# An antibody Fv against the FAD assembly factor SdhE

The surface this antibody covers on SdhE, from a Gammaproteobacteria bacterium, is a short arginine-bearing loop and the helices around it. It mixes exposed aromatic and aliphatic side chains with acidic ones.

Target: MTPEEERRRLAWQCRRGMLELDELLLTFLEKRYASLEPGLKGAFQNLLMERDPDLFQWLLERPASTPPPYADLVTLIRKKGNRQE

Starting Fv: VH: QVQLQQPGAELVKPGASVKLSCKASGYTFRFSTTHWVKQRPGRGLEWIGRISNYRGREKYNEKFKSKATLTVDKPSSTAYMQLSSLTSEDSAVYYCARYMFRDGRYREYWGQGTTVTVSS VL: QAVVTQESALTTSPGETVTLTCRSSTGDVSGVPIVNWVQEKPDHLFTGLIGGTSQRFPGVPARFSGSLIGNKAALTITGAQTEDEAIYFCALEGITYTVFGGGTKLTVL

Predicted complex (target, then binder):
């Protein structure tokens, strides 16, 4: 799989239909994903396989409830340096 | 099944306002975003904007910022678009559309559209 | 803001392969670009076909495929059927906005 094909596949998986989730995930994919160490890239791909109620809780309502495999990643995704528009 | 219900038609006078509704059923309303689209013959589709059903955050196409106001009513699972200061240029079919991720798959749903006719 | 251009009309025959294209203007988009394809049939019946440039939505027949060809997005119908006669819109989806193309009227004779 080419890096470009991987980015398109991931962008598709980032689209959850909820504006606030889509903005966070797609902005992170655009701005930060390519520069992540391989472990964090893997964690991001695993995060996209999680259910929407969990993503909603971790990324939007209660980030402190995020389980250890995702805690650092969720902090990076929520960082204000990521553009939201 | 997921359904977006829109009234079929609205007849309005120039200078007035109209409020179009889009009632959603068959899914959890707050986990989705409602998009609004204008269609005129020969002009294709124009994206008006979208609104978060969770927090009511709007985003507008700049062309429509002074024309359209998007709102949601969570208890009734209904999204609204108000069009103000109507002119003949506003005569069109207006669709609501919704995207959701369900059962591991992205899905796209459209209402059947509301035909707005602006005439004196 | 990006301008999205499509062929205004194409004609094909049952069983033929036809490709519709979608070009974006250059230079304006800073987000992760994806292209979606939507089919409009009579009585304002819209059906999403392709998302993320190449991913078929559930229930869409396998004869529909999406790809990139050079600097254009493409919708290919392999083995067109008479029921595929419709208007096809592409949408360029940035992170926060959507731009539609003008639509391609496909005639299947």
């Amino acid at each position: 799989m080419t890096p470009e094909e991987e980015r398109r596949r991931l962008a598709w998986q980032c689209r959850r239909g909820m504006l606030e989730l889509d903005e966070l995930l797609l902005t992170f994919l655009e701005k930060r994903y390519a520069s992540l160490e391989p472990g964090l890239k893997g964690a991001f791909q695993n995060l996209l396989m999680e259910r929407d109620p969990d993503l909603f809780q971790w990324l939007l309502e209660r980030p402190a409830s995020t389980p250890p495999p995702y805690a650092d990643l969720v902090t990076l995704i929520r960082k204000k340096g990521n553009r939201q528009e | 099944q997921v359904q977006l219900q829109q009234p079929g038609a609205e007849l309005v006078k120039p200078g007035a306002s109209v409020k179009l509704s889009c009632k959603a059923s068959g899914y959890t309303f707050r986990f989705s975003t409602t998009h609004w689209v204008k269609q005129r013959p020969g002009r294709g589709l124009e994206w008006i904007g979208r609104i978060s059903n969770y927090r009511g955050r709007e985003k507008y196409n700049e062309k429509f910022k002074s024309k359209a106001t998007l709102t949601v009513d969570k208890p009734s699972s209904t999204a609204y678009m108000q069009l103000s200061s109507l002119t003949s240029e506003d005569s069109a079919v207006y669709y609501c559309a919704r995207y959701m991720f369900r059962d591991g798959r992205y899905r796209e749903y459209w209402g059947q559209g509301t035909t707005v006719t602006v005439s004196s | 803001q990006a301008v999205v251009t499509q062929e205004s009309a194409l004609t094909t025959s049952p069983g033929e392969t036809v490709t519709l294209t979608c070009r974006s203007s250059t230079g304006d988009v800073s987000g992760v670009p994806i292209v979606n394809w939507v089919q409009e049939k009579p009585d304002h019946l819209f059906t999403g076909l392709i998302g993320g440039t190449s991913q078929r939505f559930p229930g869409v027949p396998a004869r529909f495929s999406g790809s990139l060809i050079g600097n254009k997005a493409a919708l290919t119908i392999t083995g067109a059927q008479t029921e595929d006669e419709a208007i096809y819109f592409c949408a360029l989806e940035g992170i926060t906005y959507t731009v539609f193309g003008g639509g391609t009227k496909l005639t299947v004779l």

All structures and binding effects here are computed, not measured. Numbering runs sequentially along each chain, rather than by an antibody scheme. Antibody residues are marked heavy-chain or light-chain, and unmarked residues are the target's. Each step makes its swaps on the running best and is compared with it.

## Step 1: heavy-chain p.Ser32His; light-chain p.Ser30Glu/p.Phe57Arg/p.Ile95Thr

These swaps come out behind in the prediction. Light-chain Phe57 and Ile95 originally rest on Trp12 and on Glu23 and Leu26, while the serines contribute little. Making hydrophobic contacts polar may hurt, but the variant's placement is too uncertain to tell.

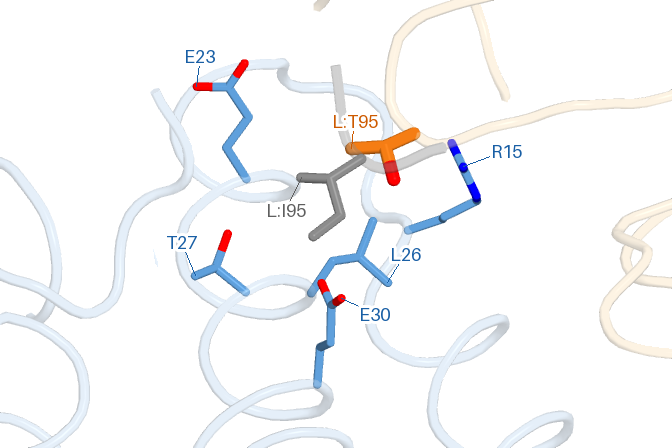
Light-chain p.Ile95Thr near Glu23 and Leu26, with the old side chain gray, the new one orange and target residues blue. Here and below, any dashes link polar atoms that lie close in one sampled model; some don't hold up in repeat predictions, and the text doesn't count them.

## Step 2: light-chain p.Gln55Asn/p.Ile95Leu

The pair comes out ahead in the prediction and becomes the running best. In CDR-L2, the shorter light-chain Asn55 still meets Trp12. In CDR-L3, light-chain Leu95 keeps Leu26, though it and light-chain Thr96 both leave Glu23. Leucine suits a hydrophobic partner, but neither swap can be credited alone.

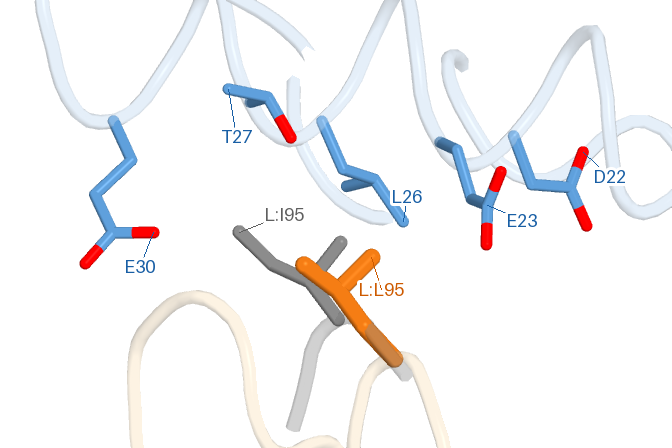
Light-chain p.Ile95Leu beside Glu23 and Leu26.

## Step 3: heavy-chain p.Arg55Lys

Lysine here draws level in the prediction and is not kept. The CDR-H2 arginine lies against Glu20, which lysine only grazes, so that contact seems to matter little.

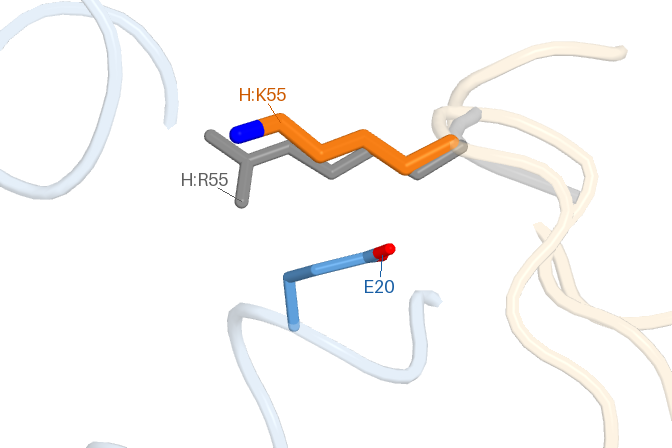
Heavy-chain p.Arg55Lys near Glu20.

## Step 4: light-chain p.Glu93Asp

Shortening this CDR-L3 acid puts the design ahead in the prediction, and aspartate stays. Both acids make a salt bridge and a backbone hydrogen bond with Arg15, so the contacts do not explain the gain. Perhaps the shorter side chain gives up less freedom on binding.

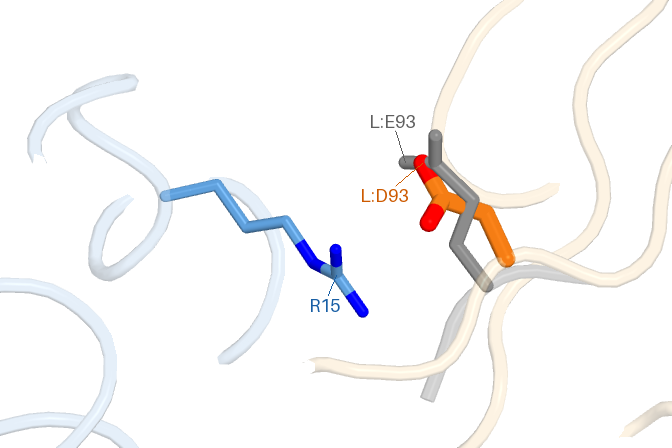
Light-chain p.Glu93Asp with Arg15.

## Step 5: heavy-chain p.Tyr54Arg/p.Arg55Ile/p.Tyr106Trp; light-chain p.Phe57Val

The combination falls far behind in the prediction. Heavy-chain Arg54 loses the tyrosine's contact with Met18 and hydrogen bond to Glu61, while heavy-chain Ile55 stays on Glu20. Heavy-chain Trp106 keeps Trp12 but drops Arg15 and Arg16, and light-chain Val57 no longer reaches Trp12. Disturbing three aromatic contacts probably outweighs a new salt bridge from heavy-chain Arg30 to Glu61.

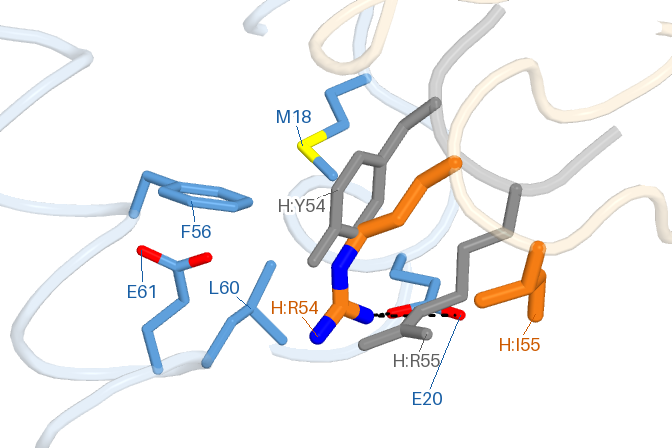
Heavy-chain p.Tyr54Arg/p.Arg55Ile near Met18, Glu20, Phe56 and Glu61.

## Step 6: heavy-chain p.Ser52His/p.Tyr106Trp

In the prediction, these two come out far behind. Heavy-chain Ser52 sits against Leu19 and hydrogen-bonds to Glu20; histidine trades both for Met18. The tryptophan keeps the tyrosine's partners, but the antibody shifts and heavy-chain Thr33 loses its backbone-to-backbone bond with Gly17. Crowding at the serine's site is a plausible cause.

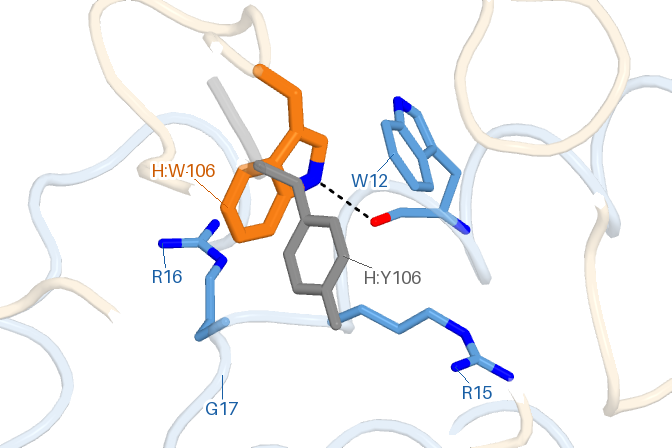
Heavy-chain p.Tyr106Trp beside Trp12, Arg15 and Arg16.

## Step 7: heavy-chain p.Tyr54Ser/p.Arg55Leu/p.Phe101Tyr

This trio comes out behind in the prediction. Heavy-chain Ser54 hydrogen-bonds to Glu20 but gives up Phe56 and Glu61. Heavy-chain Leu55 picks up Phe56, and heavy-chain Tyr101 preserves the contacts with Arg16 and Asp52. The missing CDR-H2 ring is the likeliest cost.

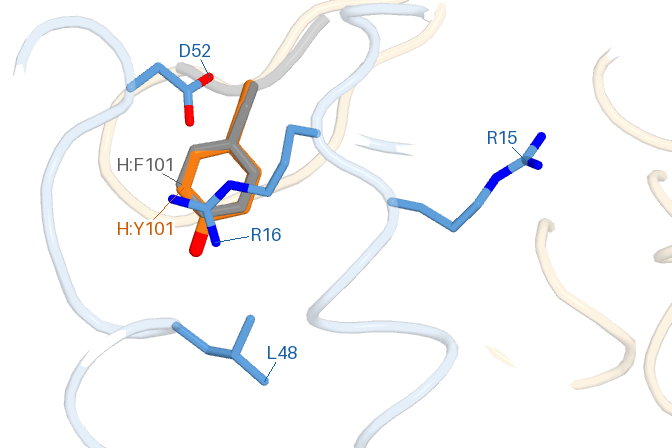
Heavy-chain p.Phe101Tyr near Arg16 and Asp52.

## Step 8: heavy-chain p.Arg57Leu/p.Tyr99Phe; light-chain p.Gly31Arg/p.Asp93Glu

The prediction leaves this set far behind. Heavy-chain Leu57 touches Glu20 but cannot replace the arginine's salt bridge to Glu23. Light-chain Glu93 undoes an earlier gain, still pairing with Arg15 but without the backbone hydrogen bond. Heavy-chain Phe99 gains Arg15, and light-chain Arg31 finds no partner. Both lost polar links may contribute.

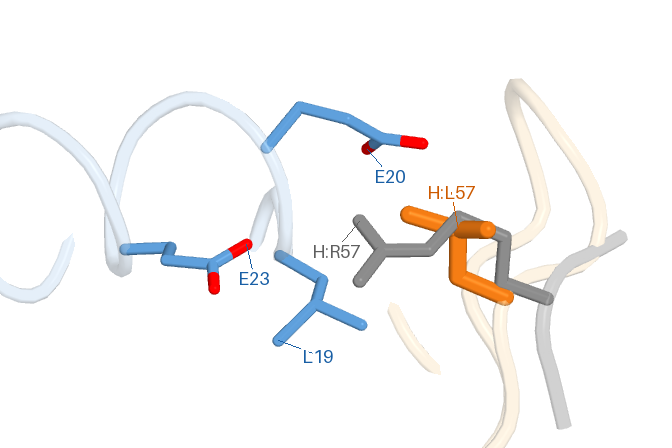
Heavy-chain p.Arg57Leu near Leu19, Glu20 and Glu23.

## Step 9: heavy-chain p.Phe101Trp/p.Tyr106Asn; light-chain p.Gly52Pro

These swaps land far behind in the prediction. Heavy-chain Trp101 retains Asp52 but loses the backbone pairing with Arg16, and heavy-chain Asn106 leaves Trp12 and Arg15. Light-chain Pro52 loses glycine's faint touch on Trp12. The antibody shifts, suggesting that this CDR-H3 no longer fits the target loop.

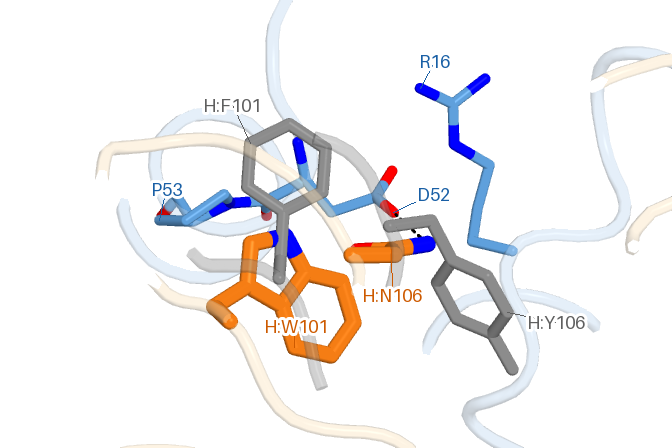
Heavy-chain p.Phe101Trp/p.Tyr106Asn near Arg16 and Asp52, with the old binder laid onto the new pose.

## Step 10: heavy-chain p.Thr33Asn/p.Met100Gly/p.Phe101Asn; light-chain p.Gly94Asp

This set comes out ahead in the prediction and is carried forward. Heavy-chain Asn33 exchanges threonine's bonds to Gly17 for one to the Leu19 backbone, while heavy-chain Asn101 hydrogen-bonds to the Arg16 backbone and leaves Asp52. Heavy-chain Gly100 sheds marginal contacts, and light-chain Asp94, like the glycine, only brushes Arg15. Small amides plausibly suit exposed loop backbone, though no swap is isolated.

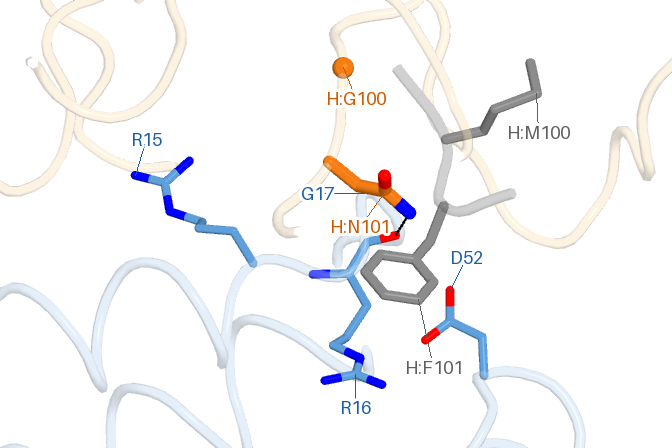
Heavy-chain p.Met100Gly/p.Phe101Asn near Arg16 and Gly17, with the old binder laid onto the new pose.

## Step 11: light-chain p.Val32Asn

Asparagine leaves the prediction essentially unchanged, so valine stays. Neither side chain makes a lasting target contact from this CDR-L1 position.

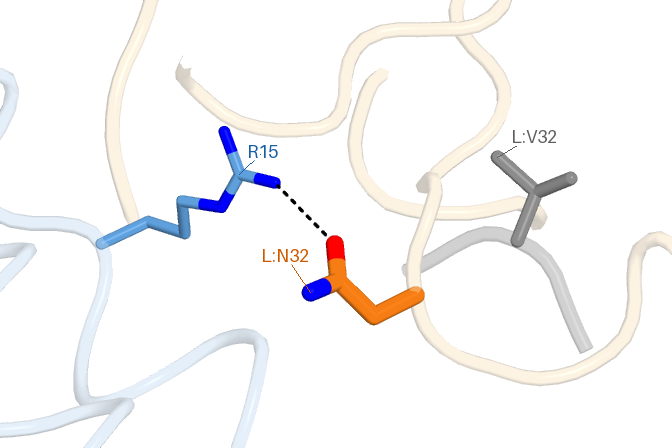
Light-chain p.Val32Asn, shown with Arg15.

## Step 12: heavy-chain p.Phe31Tyr/p.Ser52Lys/p.Asn101Ser; light-chain p.Ile34Leu

Together these come out far behind in the prediction. The original heavy-chain residues contact Met18, Pro53 and Phe56, then Leu19 and Glu20, then Arg16, respectively; light-chain Ile34 meets Trp12 and Arg15. No reliable docking emerges for the variant, so crowding by the lysine is only a guess.

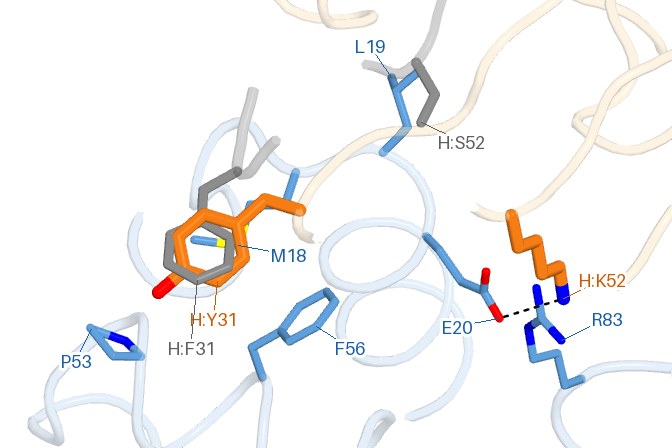
Heavy-chain p.Phe31Tyr/p.Ser52Lys near Met18, Leu19, Glu20 and Phe56.

## Step 13: heavy-chain p.Arg30Ile; light-chain p.Ile34Ala/p.Thr96Asp

The three swaps move ahead in the prediction and form the new running best. Heavy-chain Ile30 settles on Phe56, which arginine only skims, and heavy-chain Tyr54 gains Leu60. Light-chain Ala34 keeps Arg15 but releases Trp12. Better hydrophobic packing may offset two new like-charge approaches: light-chain Asp96 to Glu23, and heavy-chain Asp103 to Asp52.

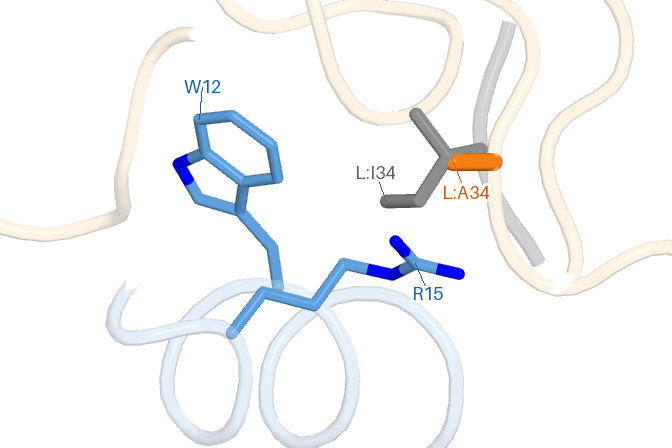
Light-chain p.Ile34Ala beside Trp12 and Arg15.

## Step 14: heavy-chain p.Phe31Tyr/p.Tyr54Ile/p.Asn101Asp/p.Arg102Lys

This group comes out behind in the prediction. Heavy-chain Ile54 loses Glu20, Leu60 and Glu61, while heavy-chain Asp101 forfeits the Arg16 hydrogen bond and brings negative charge near Asp52. Heavy-chain Tyr31 adds Met18, and heavy-chain Lys102 adds hydrogen bonds to Trp12 and Leu48, apparently without compensating.

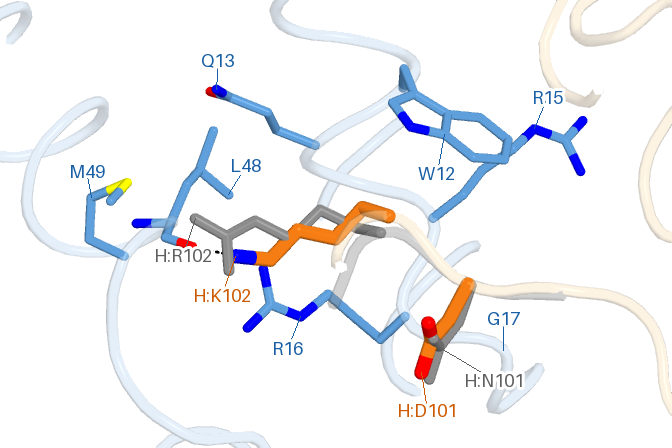
Heavy-chain p.Asn101Asp/p.Arg102Lys near Trp12, Arg15, Arg16 and Leu48.

## Step 15: heavy-chain p.Asp103Gly; light-chain p.Ser30Ala/p.Gly52Asp

The prediction shows a tie, and the running best stands. Heavy-chain Gly103 removes the like charge near Asp52, and light-chain Ala30 drops a faint Glu4 contact. Light-chain Asp52 meets Trp12 and forms a salt bridge with Arg15, but light-chain Asp93 loses its own. The two acids seem to compete for one arginine.

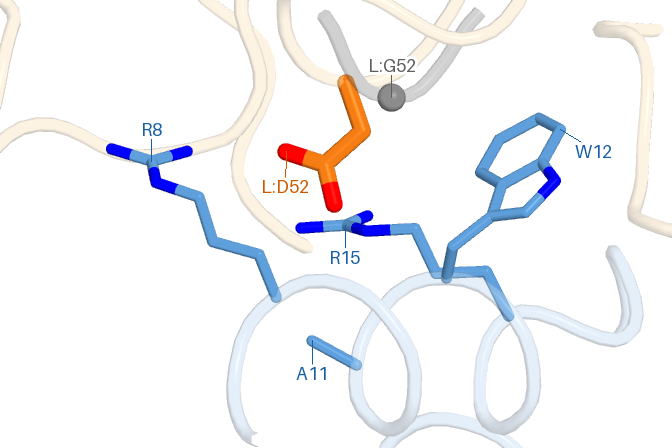
Light-chain p.Gly52Asp beside Trp12 and Arg15.

## Step 16: heavy-chain p.Tyr99Asp

Aspartate comes out level in the prediction and is set aside. It reaches Gly17, where tyrosine has no stable contact, and hydrogen bonds appear from heavy-chain Arg55 to Glu20 and heavy-chain Asn101 to Asp52. The cost of desolvating an acid might cancel these gains.

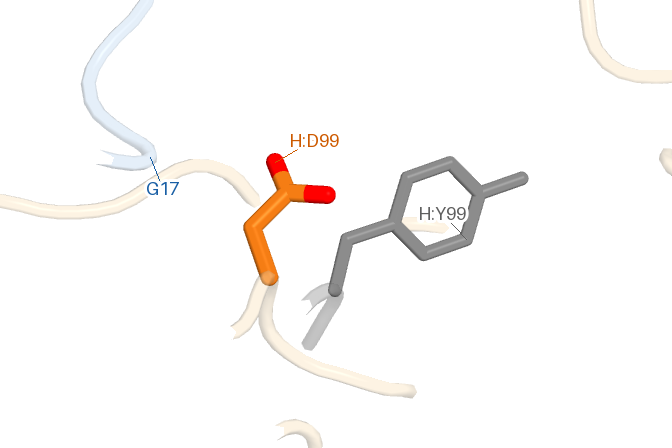
Heavy-chain p.Tyr99Asp next to Gly17.

## Step 17: heavy-chain p.Arg55Lys

On this newer background, lysine again holds even in the prediction, and arginine stays. Both now rest against Glu20, so either long basic side chain seems to serve.

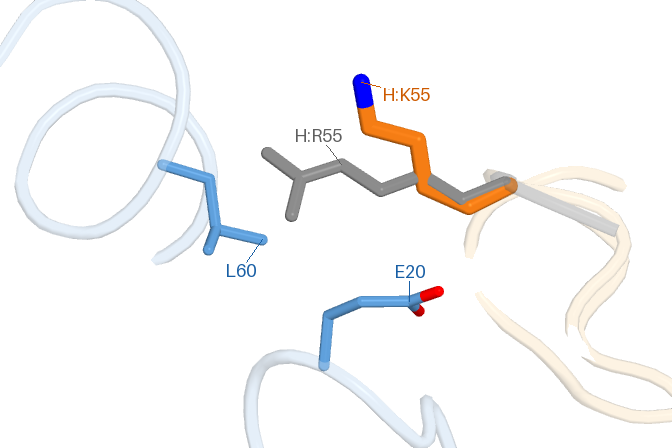
Heavy-chain p.Arg55Lys near Glu20 and Leu60.

## Step 18: heavy-chain p.Arg57Lys

This swap comes out neither ahead nor behind in the prediction and is not adopted. Lysine preserves the Leu19 contact and the Glu23 salt bridge, suggesting that charge and reach matter more than the guanidinium group.

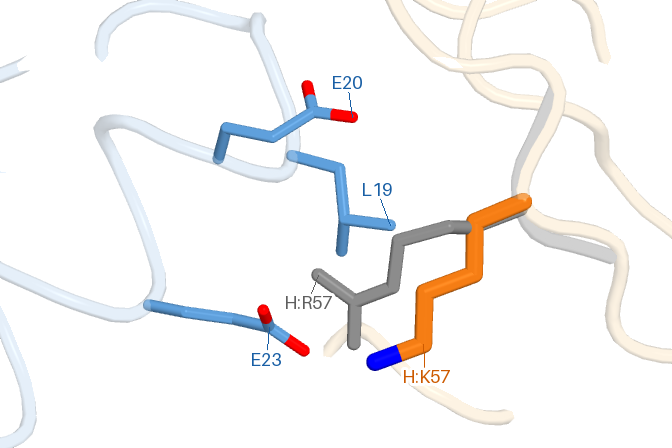
Heavy-chain p.Arg57Lys with Leu19 and Glu23.

## The resulting design

The overall best is the step 13 design, far ahead of the start in the prediction and with a confidently modelled interface. It carries heavy-chain p.Arg30Ile/p.Thr33Asn/p.Met100Gly/p.Phe101Asn and light-chain p.Ile34Ala/p.Gln55Asn/p.Glu93Asp/p.Gly94Asp/p.Ile95Leu/p.Thr96Asp.

Final Fv: VH: QVQLQQPGAELVKPGASVKLSCKASGYTFIFSNTHWVKQRPGRGLEWIGRISNYRGREKYNEKFKSKATLTVDKPSSTAYMQLSSLTSEDSAVYYCARYGNRDGRYREYWGQGTTVTVSS VL: QAVVTQESALTTSPGETVTLTCRSSTGDVSGVPAVNWVQEKPDHLFTGLIGGTSNRFPGVPARFSGSLIGNKAALTITGAQTEDEAIYFCALDDLDYTVFGGGTKLTVL

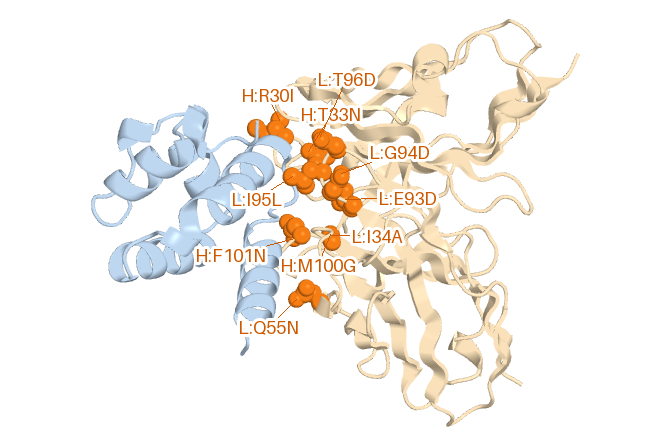
The final complex, with the target pale blue, the binder pale orange and side chains that differ from the start as orange spheres.

## What SdhE wants from a binder

Along the loop from Arg15 to Met18, and at neighbouring Leu19, the predictions favor backbone hydrogen bonds, supplied by heavy-chain Asn33, Asn101 and Arg102. Arg15 takes an acid, and light-chain Asp93 is the only gain shown by a lone swap. Glu20 pairs with the small heavy-chain Ser52, and Glu23 with arginine or lysine at heavy-chain 57.

Around these, the predictions favor hydrophobic cover: heavy-chain Ile30, Phe31 and Tyr54 on Phe56, light-chain Phe57 on Trp12, and light-chain Leu95 on Leu26.

They argue against enlarging heavy-chain Ser52 or replacing heavy-chain Tyr54, heavy-chain Tyr106 or light-chain Phe57. Every such variant falls behind, though always in company with other swaps. A second acid for Arg15 brings no predicted benefit, and extra contacts alone do not ensure a better design.